The target was a SAM-dependent methyltransferase from Streptomyces.

Target sequence: MNRAAYWDLYKPSSPHGAPPDPLPVGWTPYAGHGPGVELLAEPRTALELGSGEGREAAWLARSGVRVTGVDVSPVQVARARRWWAGVGGLDFVCEDVETYAARTERVGDVVYSIWGAAWFCDPASLFPLVRRRLAPGGRFVFSHGETAPELYGPEVLRPRADVPGVPRWSYPPQEWEALLKAAGFSAAQVEVVPGPEGGRGTVVGVGWTGP

Starting nanobody (VHH), numbered sequentially along the chain: EVQLVESGGGLVQPGGSLRLSCAASGRTFFLPFWAWYRQAPGKGRELVAGIDINGNTNYADSVKGRFTISRDNAKNTLYLQMNSLRPEDTAVYYCVASGKNREQLKRGPDSPYTYWGQGTLVTVSS

Predicted starting complex, target first:
């Protein structure tokens, strides 16, 4: 399965070339709902895993953070580079996130994923790599959709029969916490942020490195 | 939104004891550092005691051995047990919860990611 091919088909927020506004860092799909950038606690550097169109990365970089966004999709990275070319302190890397995290020697204050790589990569593989990319006192923050218990574990997400599937992992909060701890994070906290008016909940997780 | 409400302050004789409580509400489960700060009249705010998400504690030298910080995660409540109180402990005591770690807080406790209670007055005098 080619993960880039799946994500190259993801439709753009602005199909006619003008960049949309940068998006403030948020963790749920609902505007202004739930926690925001405070989960990152004023980092100097940040690494986004699965940066897509780069709207959150651009917003964060404009606030003075040095941000690197990593995405496997050449189409998404080319779009992000074009849209945010004028934003200082921001760069995008077109690469598989596990491959990038394994090869880079860069270490930073935060790694984050917003409905991105954290549930589209095997956490048993990804989380130890993320741990190695964090400075002492650093954190990993991620979010993705809540799923029904019968879907827990790995699955293959296939939106159409003629498109390659993409693997996806879902677990209850306490299992995500155990996966973070097994990967060497000194503390972990994962919870569901309820959706507004009974809408879909969002899993939000934080793993901290020790001093 | 995070809200912190302190209680348990009051007037006490030197050598006495007080227990401060801080009830937290709102989205506090991602805040790794919790602390008591105090501000004596005419002085700046100072860290009294801190506790991190792993339960590791730290204390100002002036209170070490006399004060004990603790947190009840189930009740979402922070405590400060203050024993052998002295007149120089007279201050407004503030409950603090922060998304920042201790090193980041050394640059200043004030930030949009650090939440403060209203304070509770402790007066130690004869």
């Amino acid at each position: 399965m080619n993960r880039a091919a799946y994500w190259d088909l993801y439709k753009p927020s602005s199909p006619h070339g003008a960049p949309p506004d940068p998006l403030p860092v948020g963790w749920t799909p609902y505007a202004g709902h739930g926690p925001g950038v405070e989960l990152l606690a004023e980092p100097r550097t940040a690494l986004e895993l699965g940066s897509g169109e780069g709207r959150e990365a651009a917003w964060l970089a404009r606030s003075g953070v040095r941000v690197t966004g990593v995405d496997v999709s050449p189409v998404q990275v080319a779009r992000a580079r074009r849209w945010w070319a004028g934003v200082g302190g921001l760069d995008f890397v077109c690469e598989d996130v596990e491959t990038y995290a394994a090869r880079t020697e860069r270490v930073g204050d935060v790694v984050y994923s917003i409905w991105g790589a954290a549930w589209f990569c095997d956490p048993a593989s990804l989380f130890p790599l993320v741990r190695r990319r964090l400075a002492p006192g650093g954190r990993f923050v991620f979010s993705h959709g809540e799923t029904a218990p019968e879907l827990y574990g790995p699955e293959v997400l296939r939106p159409r029969a003629d498109v390659p599937g993409v693997p996806r992992w879902s677990y209850p909060p306490q299992e995500w916490e155990a996966l973070l701890k097994a990967a060497g994070f000194s503390a972990a906290q994962v919870e569901v942020v309820p959706g507004p008016e009974g809408g879909r909940g969002t899993v939000v997780g934080v793993g901290w490195t020790g001093p | 939104e995070v809200q912190l409400v302190e209680s348990g302050g009051g007037l006490v004789q030197p050598g006495g004891s007080l227990r401060l409580s801080c009830a937290a509400s709102g989205r506090t489960f991602f805040l790794p550092f919790w602390a008591w700060y105090r501000q004596a009249p005419g002085k700046g705010r100072e860290l009294v005691a801190g506790i991190d998400i792993n339960g590791n504690t730290n204390y100002a030298d002036s209170v070490k051995g006399r004060f004990t910080i603790s947190r009840d995660n189930a009740k979402n409540t922070l405590y400060l047990q203050m024993n052998s109180l002295r007149p120089e402990d007279t201050a407004v005591y503030y409950c603090v919860a922060s998304g920042k770690n201790r090193e980041q807080l050394k640059r200043g406790p004030d930030s949009p990611y650090t939440y403060w209670g209203q304070g509770t007055l402790v007066t130690v005098s004869s």

All structures and effects on binding were computed, not measured, and reflect how a prediction model judged each interface.

## Candidate 1: Asn54 to arginine

Arginine in place of Asn54, in the binder's CDR2, was predicted to be very harmful. The asparagine had only grazed the target's Ser186 and Ala187, yet with arginine the nanobody could not be placed reliably. A long, positively charged side chain may have been hard to accommodate there. The starting design remained the baseline.

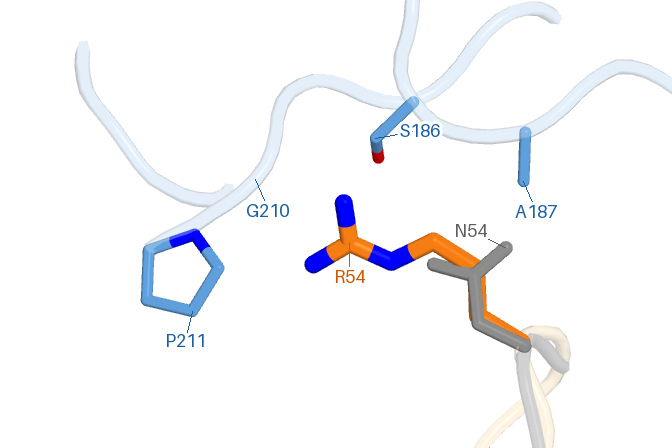
Arginine (orange) in place of the binder's Asn54 (gray), overlaid on the starting pose, with target residues in blue, including Ser186 and Ala187. In every panel, a dashed line is a polar contact in that particular model; the text counts only contacts that most of the models share.

## Candidate 2: Phe29 to glutamate

In CDR1, glutamate in place of Phe29 was predicted to be strongly harmful and was dropped. The phenylalanine had rested against the target's Gln189 and Glu191, whereas the variant gave no trustworthy complex. Repulsion between the new carboxylate and that of Glu191 was a likely cause.

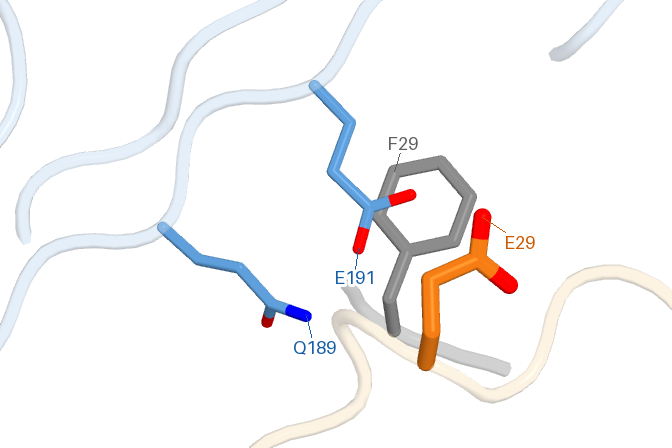
Glutamate in place of the binder's Phe29, overlaid on the starting pose beside target Gln189 and Glu191.

## Candidate 3: Phe29 to serine

Serine in place of the same Phe29 was predicted to be helpful. The ring's packing gave way to a hydrogen bond with the target's Glu191. Next door, the binder's Phe30 gained a backbone hydrogen bond to target Gln189 and began to pack against Glu191. A small hydroxyl side chain probably suited this polar patch better than a ring, and may have let the loop settle closer. This candidate became the baseline.

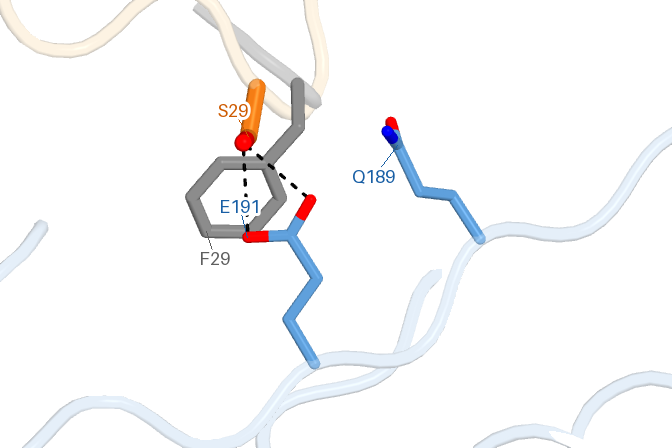
Serine in place of the binder's Phe29, with target Gln189 and Glu191.

## Candidate 4: Pro112 to tyrosine

Tyrosine in place of Pro112, in CDR3, was very harmful in the prediction, so the proline stayed. It had made only glancing contact with the target's Glu42, too little to explain why the variant had no dependable binding position. Proline restricts the backbone, and its role may have been to shape the loop.

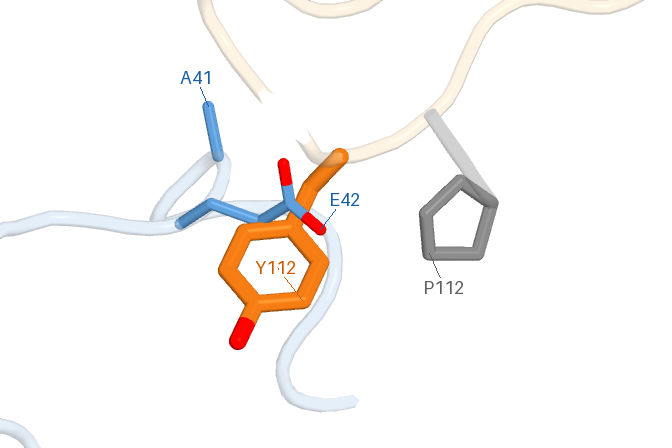
Tyrosine in place of the binder's Pro112, laid onto the baseline's pose near target Ala41 and Glu42.

## Candidate 5: Gln104 to tyrosine

A severely harmful effect was predicted for tyrosine in place of Gln104, also in CDR3. The glutamine had formed a hydrogen bond to the backbone of target Ala41, and the variant could not be docked with confidence. A bulky, rigid ring may not have fitted where the flexible amide had. The baseline was unchanged.

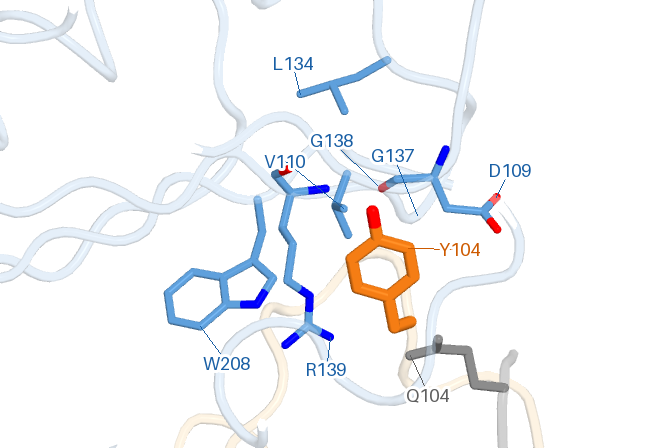
Tyrosine in place of the binder's Gln104, laid onto the baseline's pose among target residues including Gly137, Arg139 and Trp208.

## Candidate 6: Asn54 to aspartate

Aspartate in place of Asn54 was predicted to be harmless, though it brought no gain and was not kept. In the baseline, this CDR2 asparagine was hydrogen-bonded to the backbone of target Ser186, while the aspartate merely brushed that residue. The bond therefore seemed dispensable, and the earlier trouble with arginine more likely came from its size or positive charge.

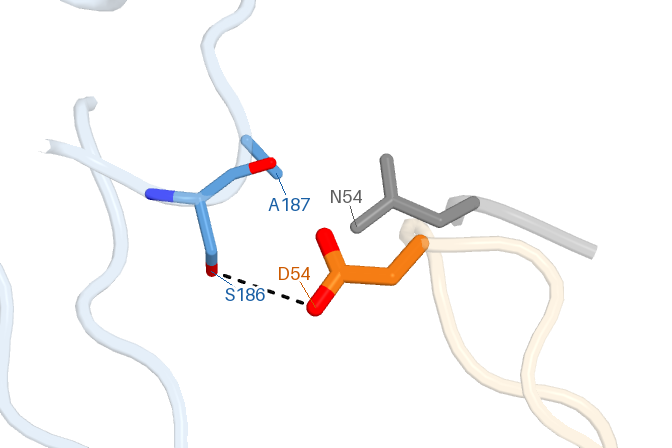
Aspartate in place of the binder's Asn54, with target Ser186 and Ala187.

## Candidate 7: Tyr113 to phenylalanine

With phenylalanine in place of Tyr113 in CDR3, predicted binding was about the same, and the baseline kept its tyrosine. Either ring lay against the target's Glu38, Ala41 and Glu42, suggesting that the hydroxyl added little. The binder's framework residue Glu1 also came near the similarly charged target Glu38, with no evident net cost.

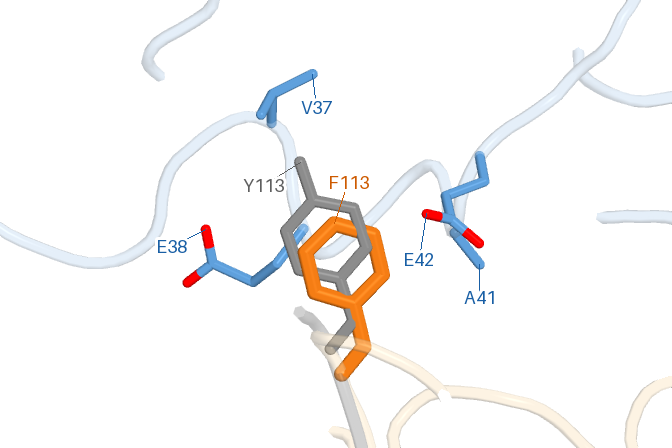
Phenylalanine in place of the binder's Tyr113, with target Val37, Glu38, Ala41 and Glu42.

## Candidate 8: Pro32 to phenylalanine

Phenylalanine in place of Pro32, in CDR1, was predicted to be highly harmful and was not carried forward. The proline had sat against the target's Trp208, a common pairing of a compact ring with an aromatic side chain. No convincing complex emerged for the variant, perhaps because the larger residue crowded the tryptophan or changed the loop's shape.

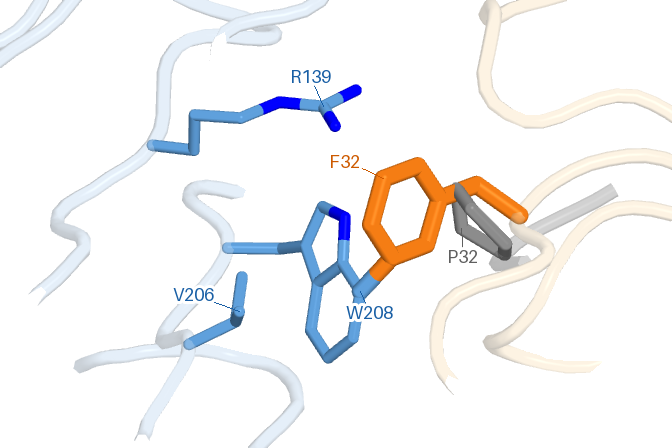
Phenylalanine in place of the binder's Pro32, with target Arg139, Val206 and Trp208.

## Candidate 9: Phe30 to glutamine

The prediction for glutamine in place of Phe30 was strongly harmful. This CDR1 phenylalanine had covered a hydrophobic patch formed by the target's Leu39, Val204 and Val206, while also contacting Gln189 and Glu191. The variant's placement was uncertain, presumably because a polar amide was a poor substitute for the ring on that surface. Phe30 stayed in the baseline.

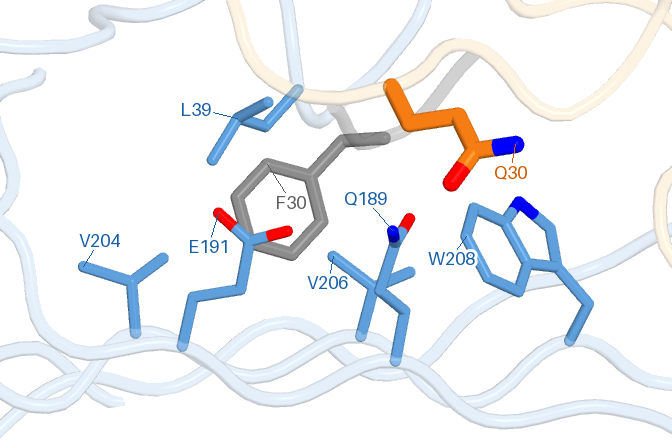
Glutamine in place of the binder's Phe30, overlaid on the baseline's pose with target residues including Leu39, Val204 and Val206.

## Candidate 10: Pro32 to asparagine

Asparagine in place of Pro32 was predicted to be very harmful, leaving the baseline as it was. Where the proline had leaned on target Trp208, there was no longer a reliable interface to inspect. Since both a large aromatic and a small polar residue fared badly, crowding alone was an unlikely explanation. CDR1 probably depended on proline's particular shape or stiffness.

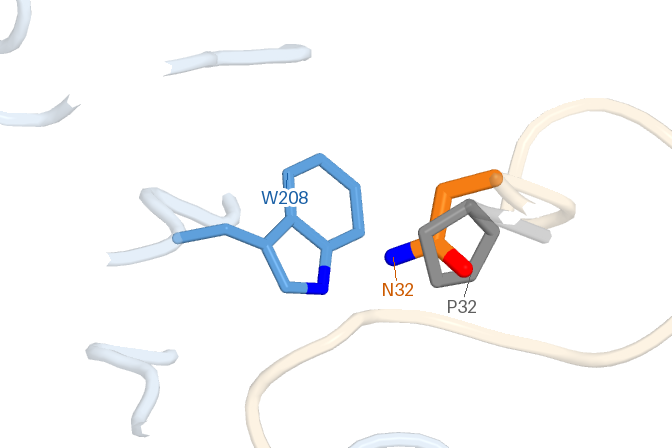
Asparagine in place of the binder's Pro32, overlaid on the baseline's pose beside target Trp208.

## Candidate 11: Lys100 to leucine

In CDR3, leucine in place of Lys100 was predicted to be helpful. The lysine had lain along the target's Glu42 and formed a salt bridge with it, whereas leucine packed against both Ala41 and Glu42. The salt bridge was lost, as was the hydrogen bond from the binder's Gln104 to the backbone of Ala41. Exposed salt bridges often contribute little, and nonpolar contact with the alanine may have been worth more. The baseline now carried Ser29 and Leu100.

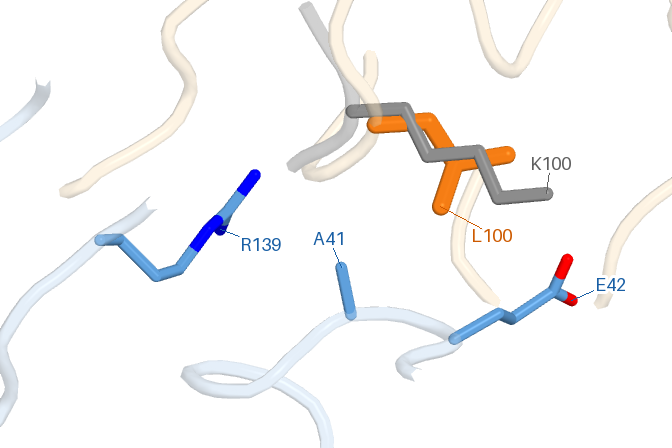
Leucine in place of the binder's Lys100, with target Ala41, Glu42 and Arg139.

## Candidate 12: Ile53 to valine

Valine in place of Ile53, in CDR2, came out as harmless in the prediction. The isoleucine had contacted the target's Trp208, and valine kept that contact while also meeting Ala187. Either branched hydrophobic residue appeared adequate, and with no advantage to the substitution, Ile53 was retained.

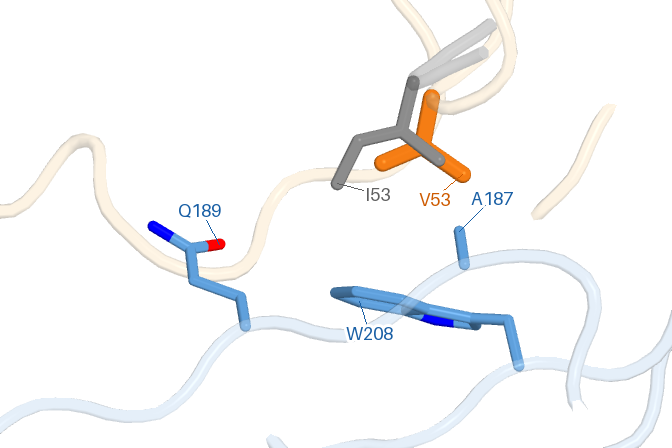
Valine in place of the binder's Ile53, with target Ala187, Gln189 and Trp208.

## Candidate 13: Phe30 to glutamine, with Leu100

Glutamine in place of Phe30, this time on the baseline containing Leu100, was again predicted to be severely harmful and was discarded. The ring had still occupied the target's Leu39, Val204 and Val206 patch, and without it no credible binding arrangement was found. The gain in CDR3 apparently could not make up for losing this CDR1 anchor.

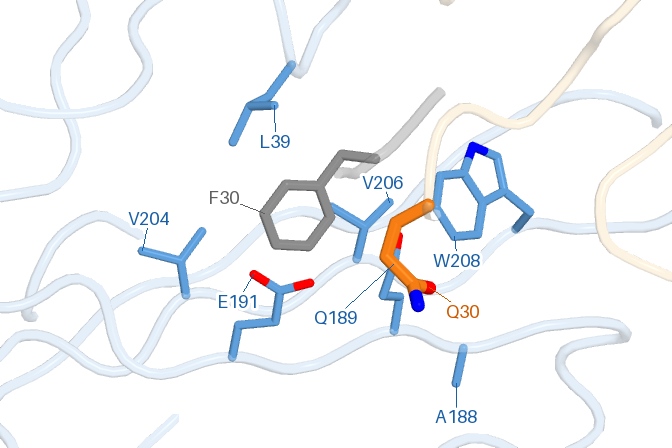
Glutamine in place of the binder's Phe30, laid onto the baseline's pose with target residues including Leu39, Gln189, Val204 and Val206.

## Candidate 14: Gly99 to tyrosine

Tyrosine in place of Gly99, in CDR3, was predicted to be very helpful. Glycine had offered only a backbone hydrogen bond to the target's Arg139. Tyrosine preserved it and added packing against Glu38 and Leu39, in a helical stretch of the target. In CDR1, Arg27 also gained contact with target Pro35, and Phe30 with target Trp208. The new ring probably filled unused space and extended the hydrophobic contact around Leu39. Tyr99 joined Ser29 and Leu100 in the baseline.

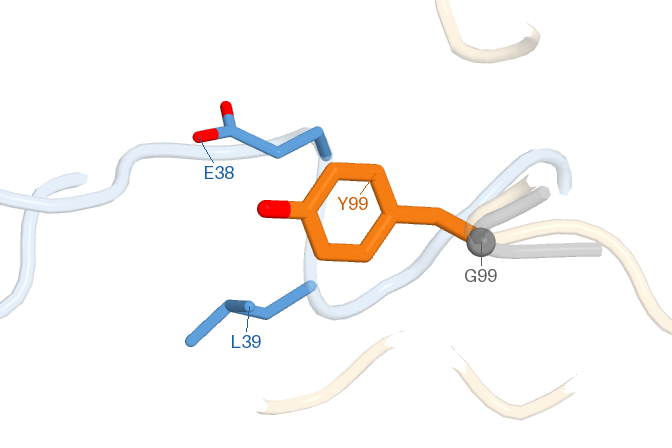
Tyrosine in place of the binder's Gly99, with target Glu38 and Leu39.

## Candidate 15: Tyr113 to arginine

Arginine in place of Tyr113 was predicted to be harmless but no better, and was not adopted. Like the tyrosine, it lay against the target's Glu38, Ala41 and Glu42, and it added a hydrogen bond to the backbone of Ala41. Meanwhile, the binder's Phe30 lost contact with target Trp208. These changes may have offset each other, or both may have been minor.

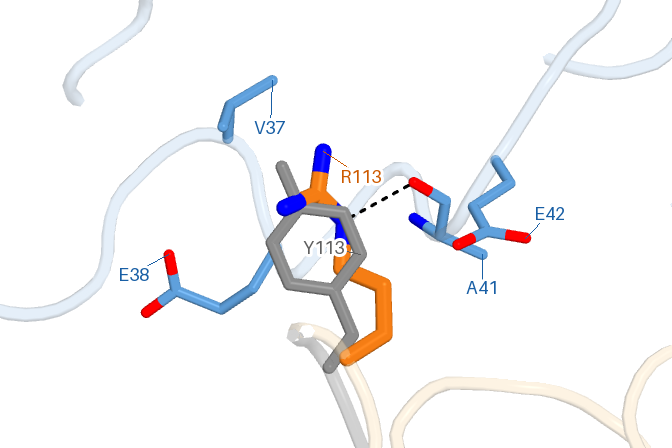
Arginine in place of the binder's Tyr113, with target Val37, Glu38, Ala41 and Glu42.

## Candidate 16: Ser29 to lysine

Lysine in place of Ser29 left predicted binding essentially unchanged, so the serine stayed. Its hydrogen bond to the target's Glu191 was exchanged for packing against the same residue, and the opposite charges brought no clear benefit. That hydrogen bond thus seemed optional, with the position favoring a polar residue that was not acidic.

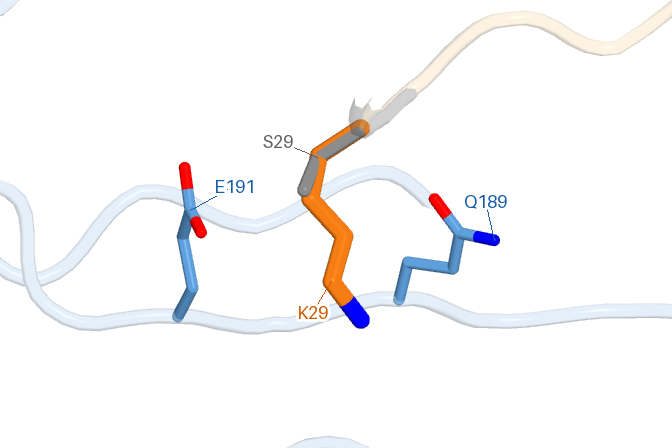
Lysine in place of the binder's Ser29, with target Gln189 and Glu191.

## Candidate 17: Tyr113 to serine

Serine in place of Tyr113 was predicted to be harmless, without displacing the baseline. It gave up the ring's contacts with target Glu38 and Ala41 but stayed against Glu42 and formed a hydrogen bond with it. The binder's Gln104 also regained its hydrogen bond to the backbone of Ala41. Polar contacts may have compensated for the lost packing, or the ring may have contributed little.

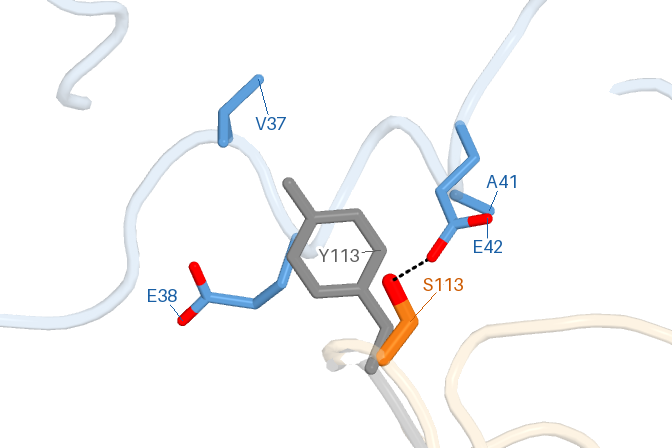
Serine in place of the binder's Tyr113, with target Val37, Glu38, Ala41 and Glu42.

## The resulting design

The best design overall had serine in place of Phe29, tyrosine in place of Gly99 and leucine in place of Lys100. It was predicted to bind far better than the starting nanobody, and its interface was modelled with confidence.

Final sequence: EVQLVESGGGLVQPGGSLRLSCAASGRTSFLPFWAWYRQAPGKGRELVAGIDINGNTNYADSVKGRFTISRDNAKNTLYLQMNSLRPEDTAVYYCVASYLNREQLKRGPDSPYTYWGQGTLVTVSS

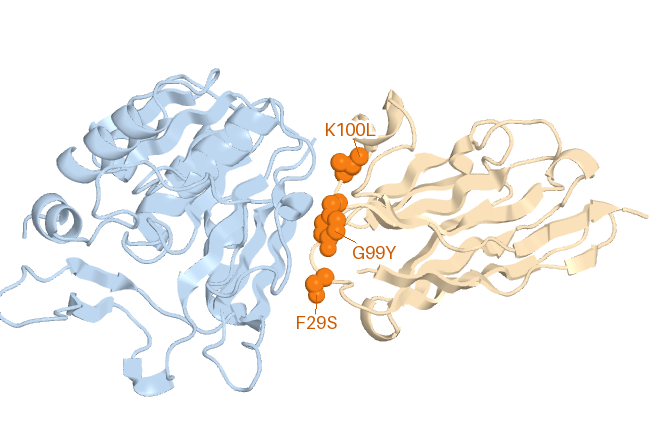
The whole final complex, with the target pale blue, the binder pale orange, and the binder's substituted Ser29, Tyr99 and Leu100 side chains as orange spheres.

## What the predictions favored

The predictions favored a hydrophobic core shared between the binder's loops. This meant an aromatic ring at position 30 over the target's Leu39, Val204 and Val206, with proline at 32 and isoleucine or valine at 53 against target Trp208. In CDR3, tyrosine at 99 gave the largest predicted gain, reaching target Glu38 and Leu39 while keeping its backbone bond to Arg139. At 100, leucine against target Ala41 and Glu42 was preferred to a salt-bridging lysine.

Other binder positions allowed more choice. Serine or lysine suited position 29 beside target Glu191, asparagine or aspartate served at 54, and position 113 accepted tyrosine, phenylalanine, arginine or serine.

The substitutions to avoid in the binder, by these predictions, were an acidic residue at 29, a polar amide at 30, replacement of Pro32, arginine at 54, and tyrosine at 104 or 112. As positions 54 and 112 showed, light contact with the target did not mean that a bulky replacement would be tolerated.